Researcher: How does a small helical protein grip a surface that mixes prolines and other nonpolar residues with charged side chains and exposed backbone? That is the problem posed by this site on an Actinomycetes monooxygenase.

The target sequence is MTVTVLMDIPLRADTADVDAAFLHDLPATAGFPGNELTEVLSDESRPGTLTLLTRWASGAAYDEYVAWRRTPEGATRLPDIAAGPPSVRRFSSRLSFDET

The starting 81-residue minibinder is SDDEPVSADDLAAILEFFPGRFDRVANERRARNGLPPLSPEEAAEELEEFQDSLEEFVEENGATSEEAWEYMLDLLEELAQ

The two are predicted to dock like this:
Amino acid sequence: MTVTVLMDIPLRADTADVDAAFLHDLPATAGFPGNELTEVLSDESRPGTLTLLTRWASGAAYDEYVAWRRTPEGATRLPDIAAGPPSVRRFSSRLSFDET
Amino acid sequence: SDDEPVSADDLAAILEFFPGRFDRVANERRARNGLPPLSPEEAAEELEEFQDSLEEFVEENGATSEEAWEYMLDLLEELAQ
Repeated sequence: MTVTVLMDIPLRADTADVDAAFLHDLPATAGFPGNELTEVLSDESRPGTLTLLTRWASGAAYDEYVAWRRTPEGATRLPDIAAGPPSVRRFSSRLSFDET
Repeated sequence: SDDEPVSADDLAAILEFFPGRFDRVANERRARNGLPPLSPEEAAEELEEFQDSLEEFVEENGATSEEAWEYMLDLLEELAQ
């Protein structure tokens, strides 16, 4: 059962190179076992926030990814751009429409 | 609201954000004291203890997301000294 995860990241006002942090870290996310999609979104209603959208083949795949990010090998540069705690919402697919 | 305890997913995200900063701060302190950097095994063990401290703080206090974040920043600041 696929899951979609939205992580909202409040950005530091003095951060000069937000994209560099994501470009450093997110290839490993996109290549992690079970990742189906990784995308950084600008929140147009909240200009000081970015949203990291990921989709995973299962909740277990996401949990393994999170566990890896807690290790020294999985460390990110995201603390350098964050003004405060990230906020996470996890979704299971309920209906999907992709026919053309 | 600000009064609700941090969710499991938010806590996991906070814990995800700090390993790189922990490693940098710990090894800068060691260098100032004339010590070599942590070995991979030492780094993993000390990081786990650091993360366990946050988890214990959250459990003992019913910490909000903001409180958990500030606690981690305070721990890093103390480690930097």

Modeller: Nothing here is measured in a lab: structures and outcomes alike are computed. Mutations are always in the binder, and the residues they touch belong to the target.

Researcher: The first trial changes D to V at position 9, E to D at 16 and E to D at 66. D9 touches the target's V88 and forms a salt bridge with R90, E16 rests on R69, and E66 on P85. Does this strengthen the predicted hold?

Modeller: No, predicted binding gets much weaker. V9 keeps V88 but cannot pair with R90, and both shorter aspartates only graze the target. Binder Q51 also loses its hydrogen bond to the target's R70 backbone. Lost reach may contribute, but the mutations can't be separated.

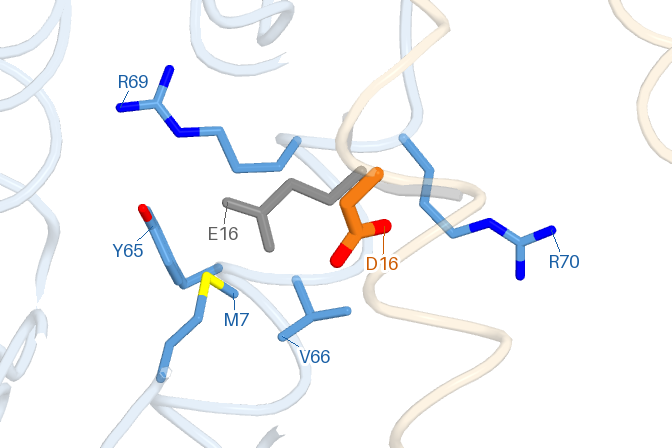
E to D at position 16 near target V66, R69 and R70, with the old side chain gray, the new orange and the target blue. Dashes in these pictures mark polar contacts in a single prediction; the discussion ignores those that don't recur across predictions.

Researcher: Back on the starting design, take D to E at 9, Q to M at 51 and E to V at 55. D9 pairs with R90, Q51 bonds to R70's backbone, and E55 pairs with its charge. Would predicted binding be worse or better?

Modeller: Far worse, with no reliable placement of the binder. Methionine and valine cannot reproduce the polar bonds to R70, a plausible cause.

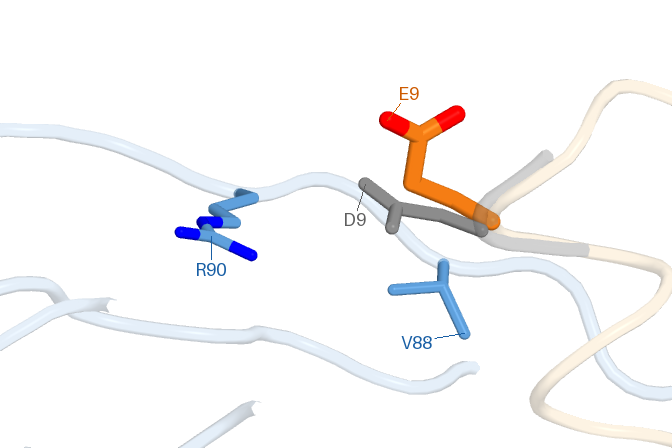
D to E at position 9 beside target V88 and R90.

Researcher: Is predicted binding lost with A to L at 12 and F to L at 17? A12 brushes V66, while F17 sits among the target's M7, I9, L78, P79, A82 and P86.

Modeller: Yes, it declines steeply, and the pose becomes uncertain. Both leucines are hydrophobic, so shape may be the issue, at either position.

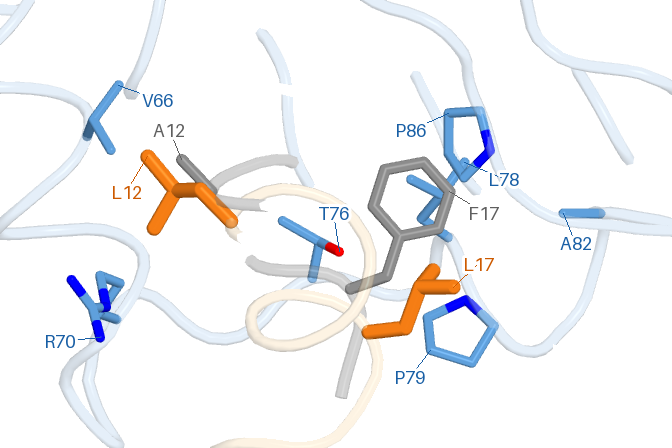
F to L at 17 and A to L at 12, with target V66, L78, P79 and P86.

Researcher: Next come D to N at 9, A to F at 43 and S to I at 65. D9 meets V88 and R90, A43 skims P72, and S65 touches P85. Is the modelled grip stronger?

Modeller: No, it is weaker. N9 keeps V88 without the salt bridge, F43 lies against P72, I65 stays on P85, and binder D10 gains S87. These contacts don't clearly explain the decline.

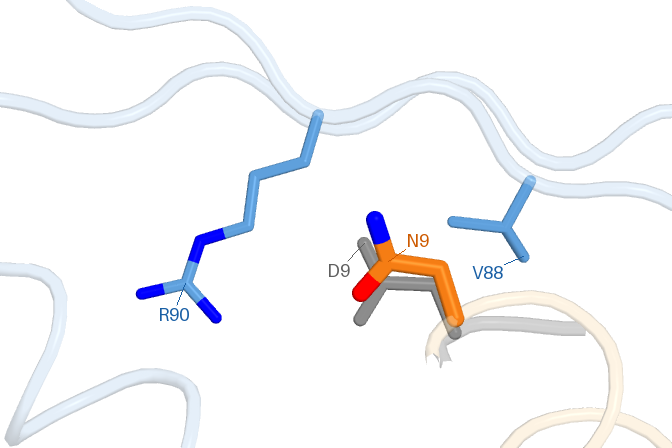
D to N at position 9 beside target V88 and R90.

Researcher: Would A to D at 13 with E to D at 55 make predicted binding worse or better? A13 lies against P86, and E55 pairs with R70.

Modeller: Much worse, and no dependable pose emerges. Aspartate at 13 may bury a charge against proline, while at 55 it may fall short of the arginine.

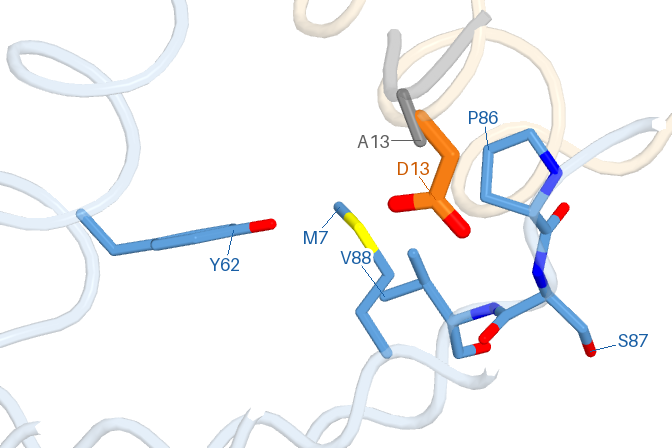
A to D at position 13, laid onto the earlier pose, near target P86, S87 and V88.

Researcher: Is predicted binding lost with F to Q at 17 alone, where the ring fills the patch around L78, P79 and P86?

Modeller: Yes, it falls sharply, again without a trustworthy pose. A polar amide probably pays to shed water and gets little back from these nonpolar neighbours.

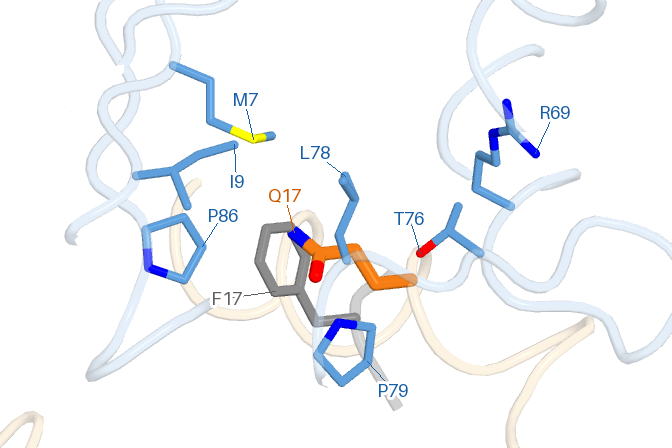
F to Q at position 17, laid onto the earlier pose, among target M7, L78, P79 and P86.

Researcher: Does D to E at 9, by itself, strengthen the predicted hold? The aspartate touches V88 and pairs with R90.

Modeller: No, it stays roughly where it was. E9 keeps V88 but loses the salt bridge, so that pair seems dispensable. This also points to positions 51 and 55 for the second trial's loss.

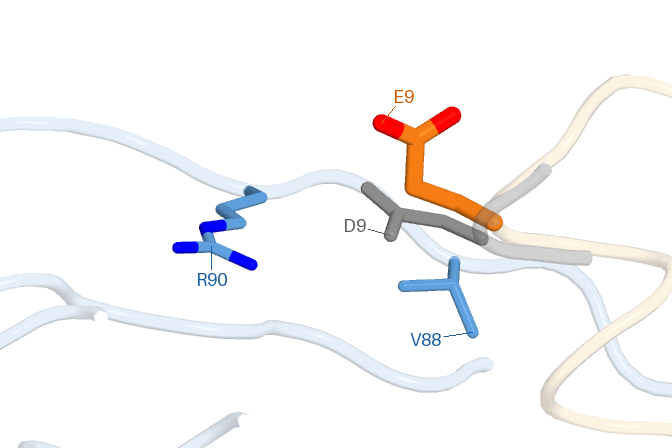
D to E at position 9 with target V88 and R90.

Researcher: D10 hydrogen-bonds to the target's V88 backbone. Would D to N at 10 be worse or better for predicted binding?

Modeller: Better, and this becomes the best design so far. N10 keeps that bond, so no new contact explains the gain. A neutral amide may be easier to strip of water, and unlike aspartate it can donate hydrogen bonds as well as accept them.

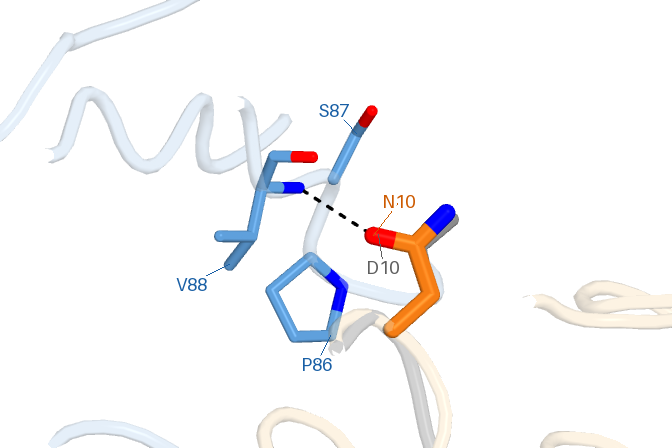
D to N at position 10 beside target P86, S87 and V88.

Researcher: From there, take N to D at 10, E to D at 16 and L to F at 47. N10 bonds to V88, E16 touches V66 and R69, and L47 covers T71 and P72. Is predicted binding lost?

Modeller: Yes, by a wide margin. D10 keeps the bond and adds S87, but undoes a favorable mutation. F47 has no stable contact. D16 pairs with R70 while binder Q51 and E55 lose their bonds to it, so the new salt bridge may displace more useful interactions.

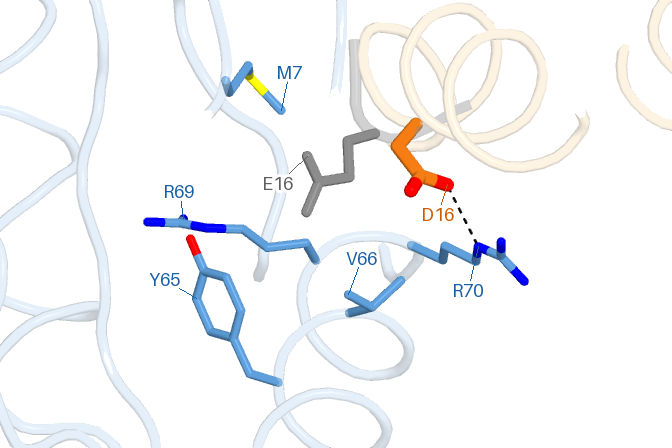
E to D at position 16 with target V66, R69 and R70.

Researcher: Consider F to V at 17, R to V at 21 and D to L at 23. F17 occupies the nonpolar patch, R21 bonds to P79's backbone near the target's R12, and D23 has no lasting contact. Is the predicted hold stronger?

Modeller: Yes, and all three carry forward into the best design so far. V17 touches just L78, P79 and P86, V21 rests on P79, and L23 reaches P72. Binder E16 gains a backbone bond to T76, though R24 loses its salt bridge with D80. Removing repulsion from R12 and covering the prolines may outweigh the smaller footprint at 17, but no mutation can take individual credit.

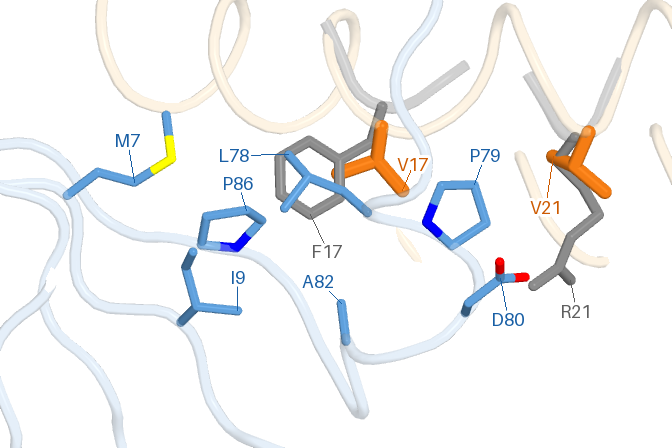
F to V at 17 and R to V at 21, with target L78, P79, D80 and P86.

Researcher: Would A to R at 13, where the methyl group meets P86, make predicted binding worse or better?

Modeller: Far worse. R13 contacts V88 instead, and binder D9, N10 and E16 lose contacts with V88, S87 and T76 respectively. A long, charged side chain probably doesn't fit here and disturbs its neighbours.

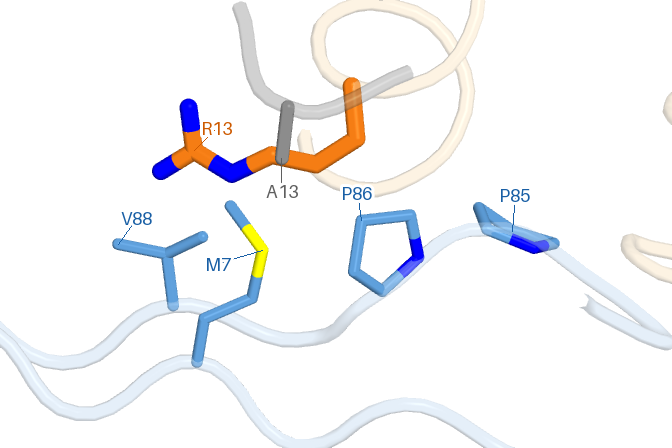
A to R at position 13 near target M7, P86 and V88.

Researcher: Is predicted binding lost with A to L at 44 and W to Y at 69? A44 touches P72, and W69 spans the target loop from A82 to P86.

Modeller: No, it's preserved, though neither mutation is kept. L44 only grazes P72, and Y69 retains G84 and P85. A smaller aromatic ring apparently covers enough of this loop.

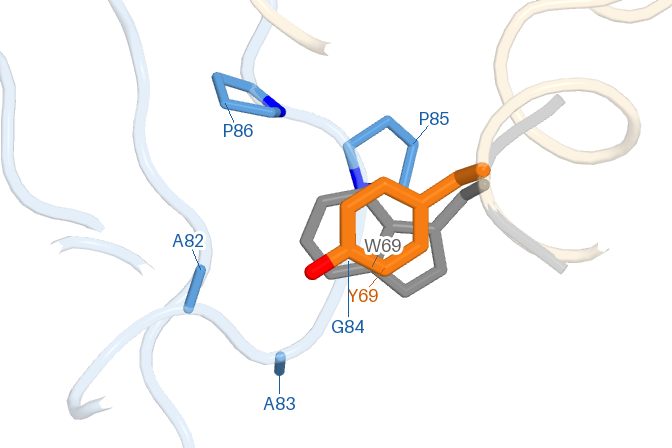
W to Y at position 69 against the target loop from A82 to P86.

Researcher: Now D to L at 9, N to D at 10 and A to S at 13. D9 meets V88 and R90, N10 meets S87 and V88, and A13 meets P86. Does the modelled grip strengthen?

Modeller: No, it weakens greatly. L9 touches both partners without a salt bridge, D10 keeps its contacts, and S13 adds a hydrogen bond to P86's backbone. The restored charge at 10 and polarity at 13 may cost more than that bond repays.

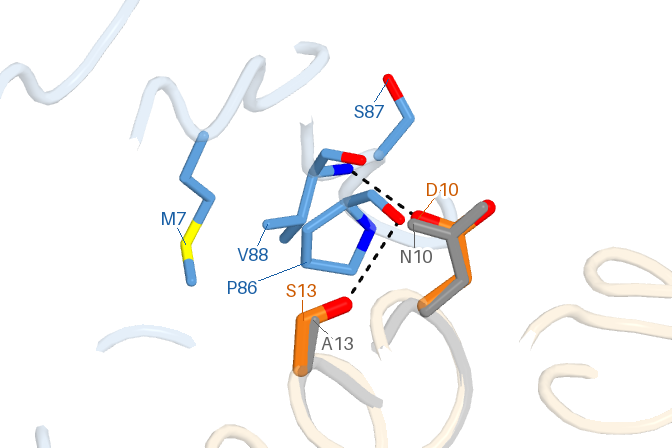
N to D at 10 and A to S at 13, with target P86, S87 and V88.

Researcher: Would L to Y at 23, E to D at 55 and E to R at 66 be predicted worse or better? The present residues contact P72, R70 and P85 respectively.

Modeller: Much worse. Y23 stays on P72, but D55 lets go of R70 and R66 only skims the loop around P85. Binder E16, P19 and L47 lose contacts too. Shortening the acid at 55 is one suspect.

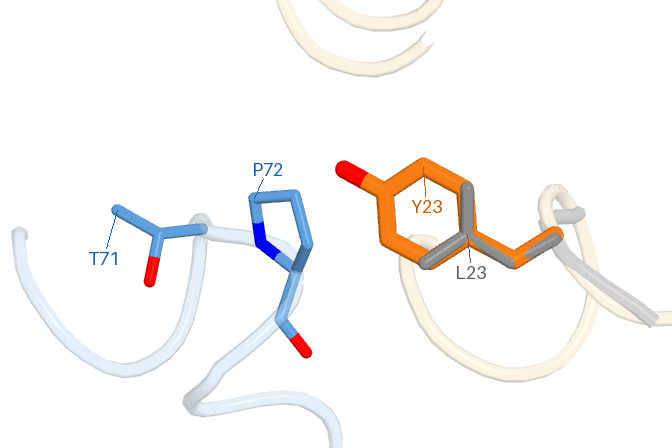
L to Y at position 23 beside target T71 and P72.

Researcher: Is predicted binding lost with E to M at 16 and P to V at 19? E16 touches R69 and makes a backbone bond to T76, while P19 lies on R70 and A75.

Modeller: No, it's gained, and both mutations join the best design so far. M16 gives up the T76 bond but reaches the target's M7 alongside R69. V19 keeps proline's partners, and binder Q51 adds a hydrogen bond to R70's side chain. Methionine may suit the nonpolar M7 and the arginine's carbon stem, though valine could contribute too.

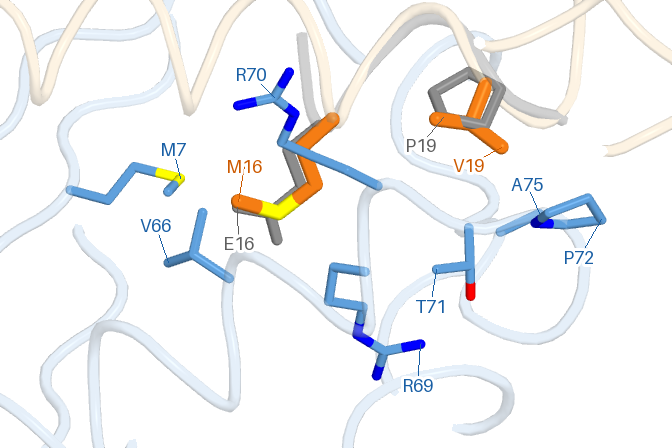
E to M at 16 and P to V at 19, with target M7, R69, R70 and A75.

Researcher: Take L to M at 23, R to K at 24 and E to D at 66. L23 touches P72, R24 pairs with D80 again in this design, and E66 touches P85. Is the predicted hold stronger?

Modeller: No, it is about the same, so these aren't kept. M23 still covers P72, K24 has no persistent partner, and D66 barely reaches P85. The lost contacts seem to contribute little.

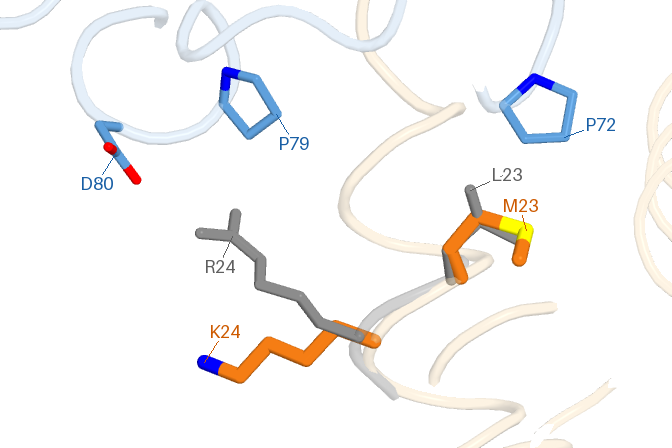
L to M at 23 and R to K at 24, with target P72, P79 and D80.

Researcher: Would I to E at 14 and R to H at 24 make predicted binding worse or better? I14 leans on P85, and R24 pairs with D80.

Modeller: Neither, and the design stays as it is. E14 still touches P85, H24 disengages, and binder W69 loses A83. Glutamate may offer proline its carbon stem while its charge stays in water.

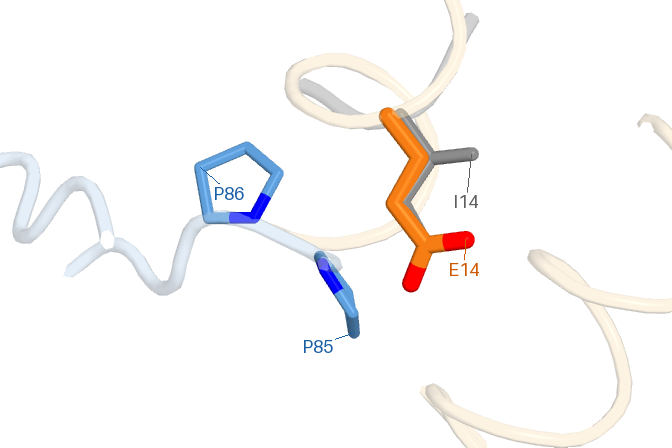
I to E at position 14 beside target P85 and P86.

Researcher: Which design is best overall?

Modeller: The one carrying N10, M16, V17, V19, V21 and L23. Its predicted binding is far better than the start's, with a confidently modelled interface.

Its sequence is SDDEPVSADNLAAILMVFVGVFLRVANERRARNGLPPLSPEEAAEELEEFQDSLEEFVEENGATSEEAWEYMLDLLEELAQ

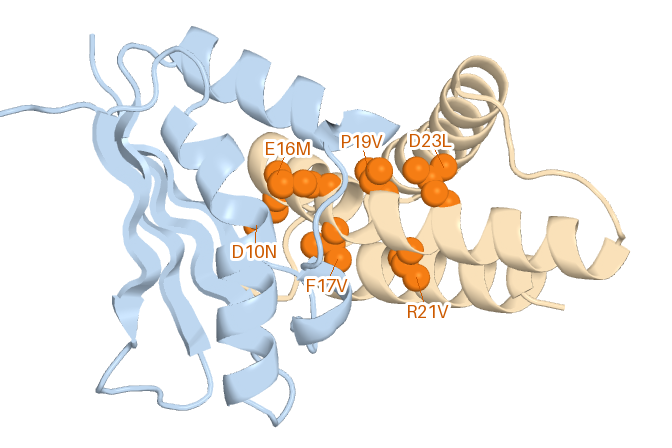
The final complex, with the target pale blue, the binder pale orange and side chains that differ from the start as orange spheres.

Researcher: What does this target want from a binder?

Modeller: The predictions favor a largely nonpolar first helix: binder M16 against target M7 and R69, V17 and V21 around P79, V19 on R70 and A75, and L23 on P72. Those mutations arrive in groups, so their individual worth is uncertain. Position 10 prefers a neutral amide at the V88 backbone, and position 13 does best as alanine against P86.

On the second helix, they favor keeping L47 on T71 and P72, with Q51 and E55 holding R70. Every trial altering these does much worse, although none changes them alone. At 69, tryptophan or tyrosine can cover the loop around P85, and the salt bridges from positions 9 and 24 look optional. The predictions argue against bulk or charge at 13, a polar side chain at 17, and probably shortened acids at 16 and 55.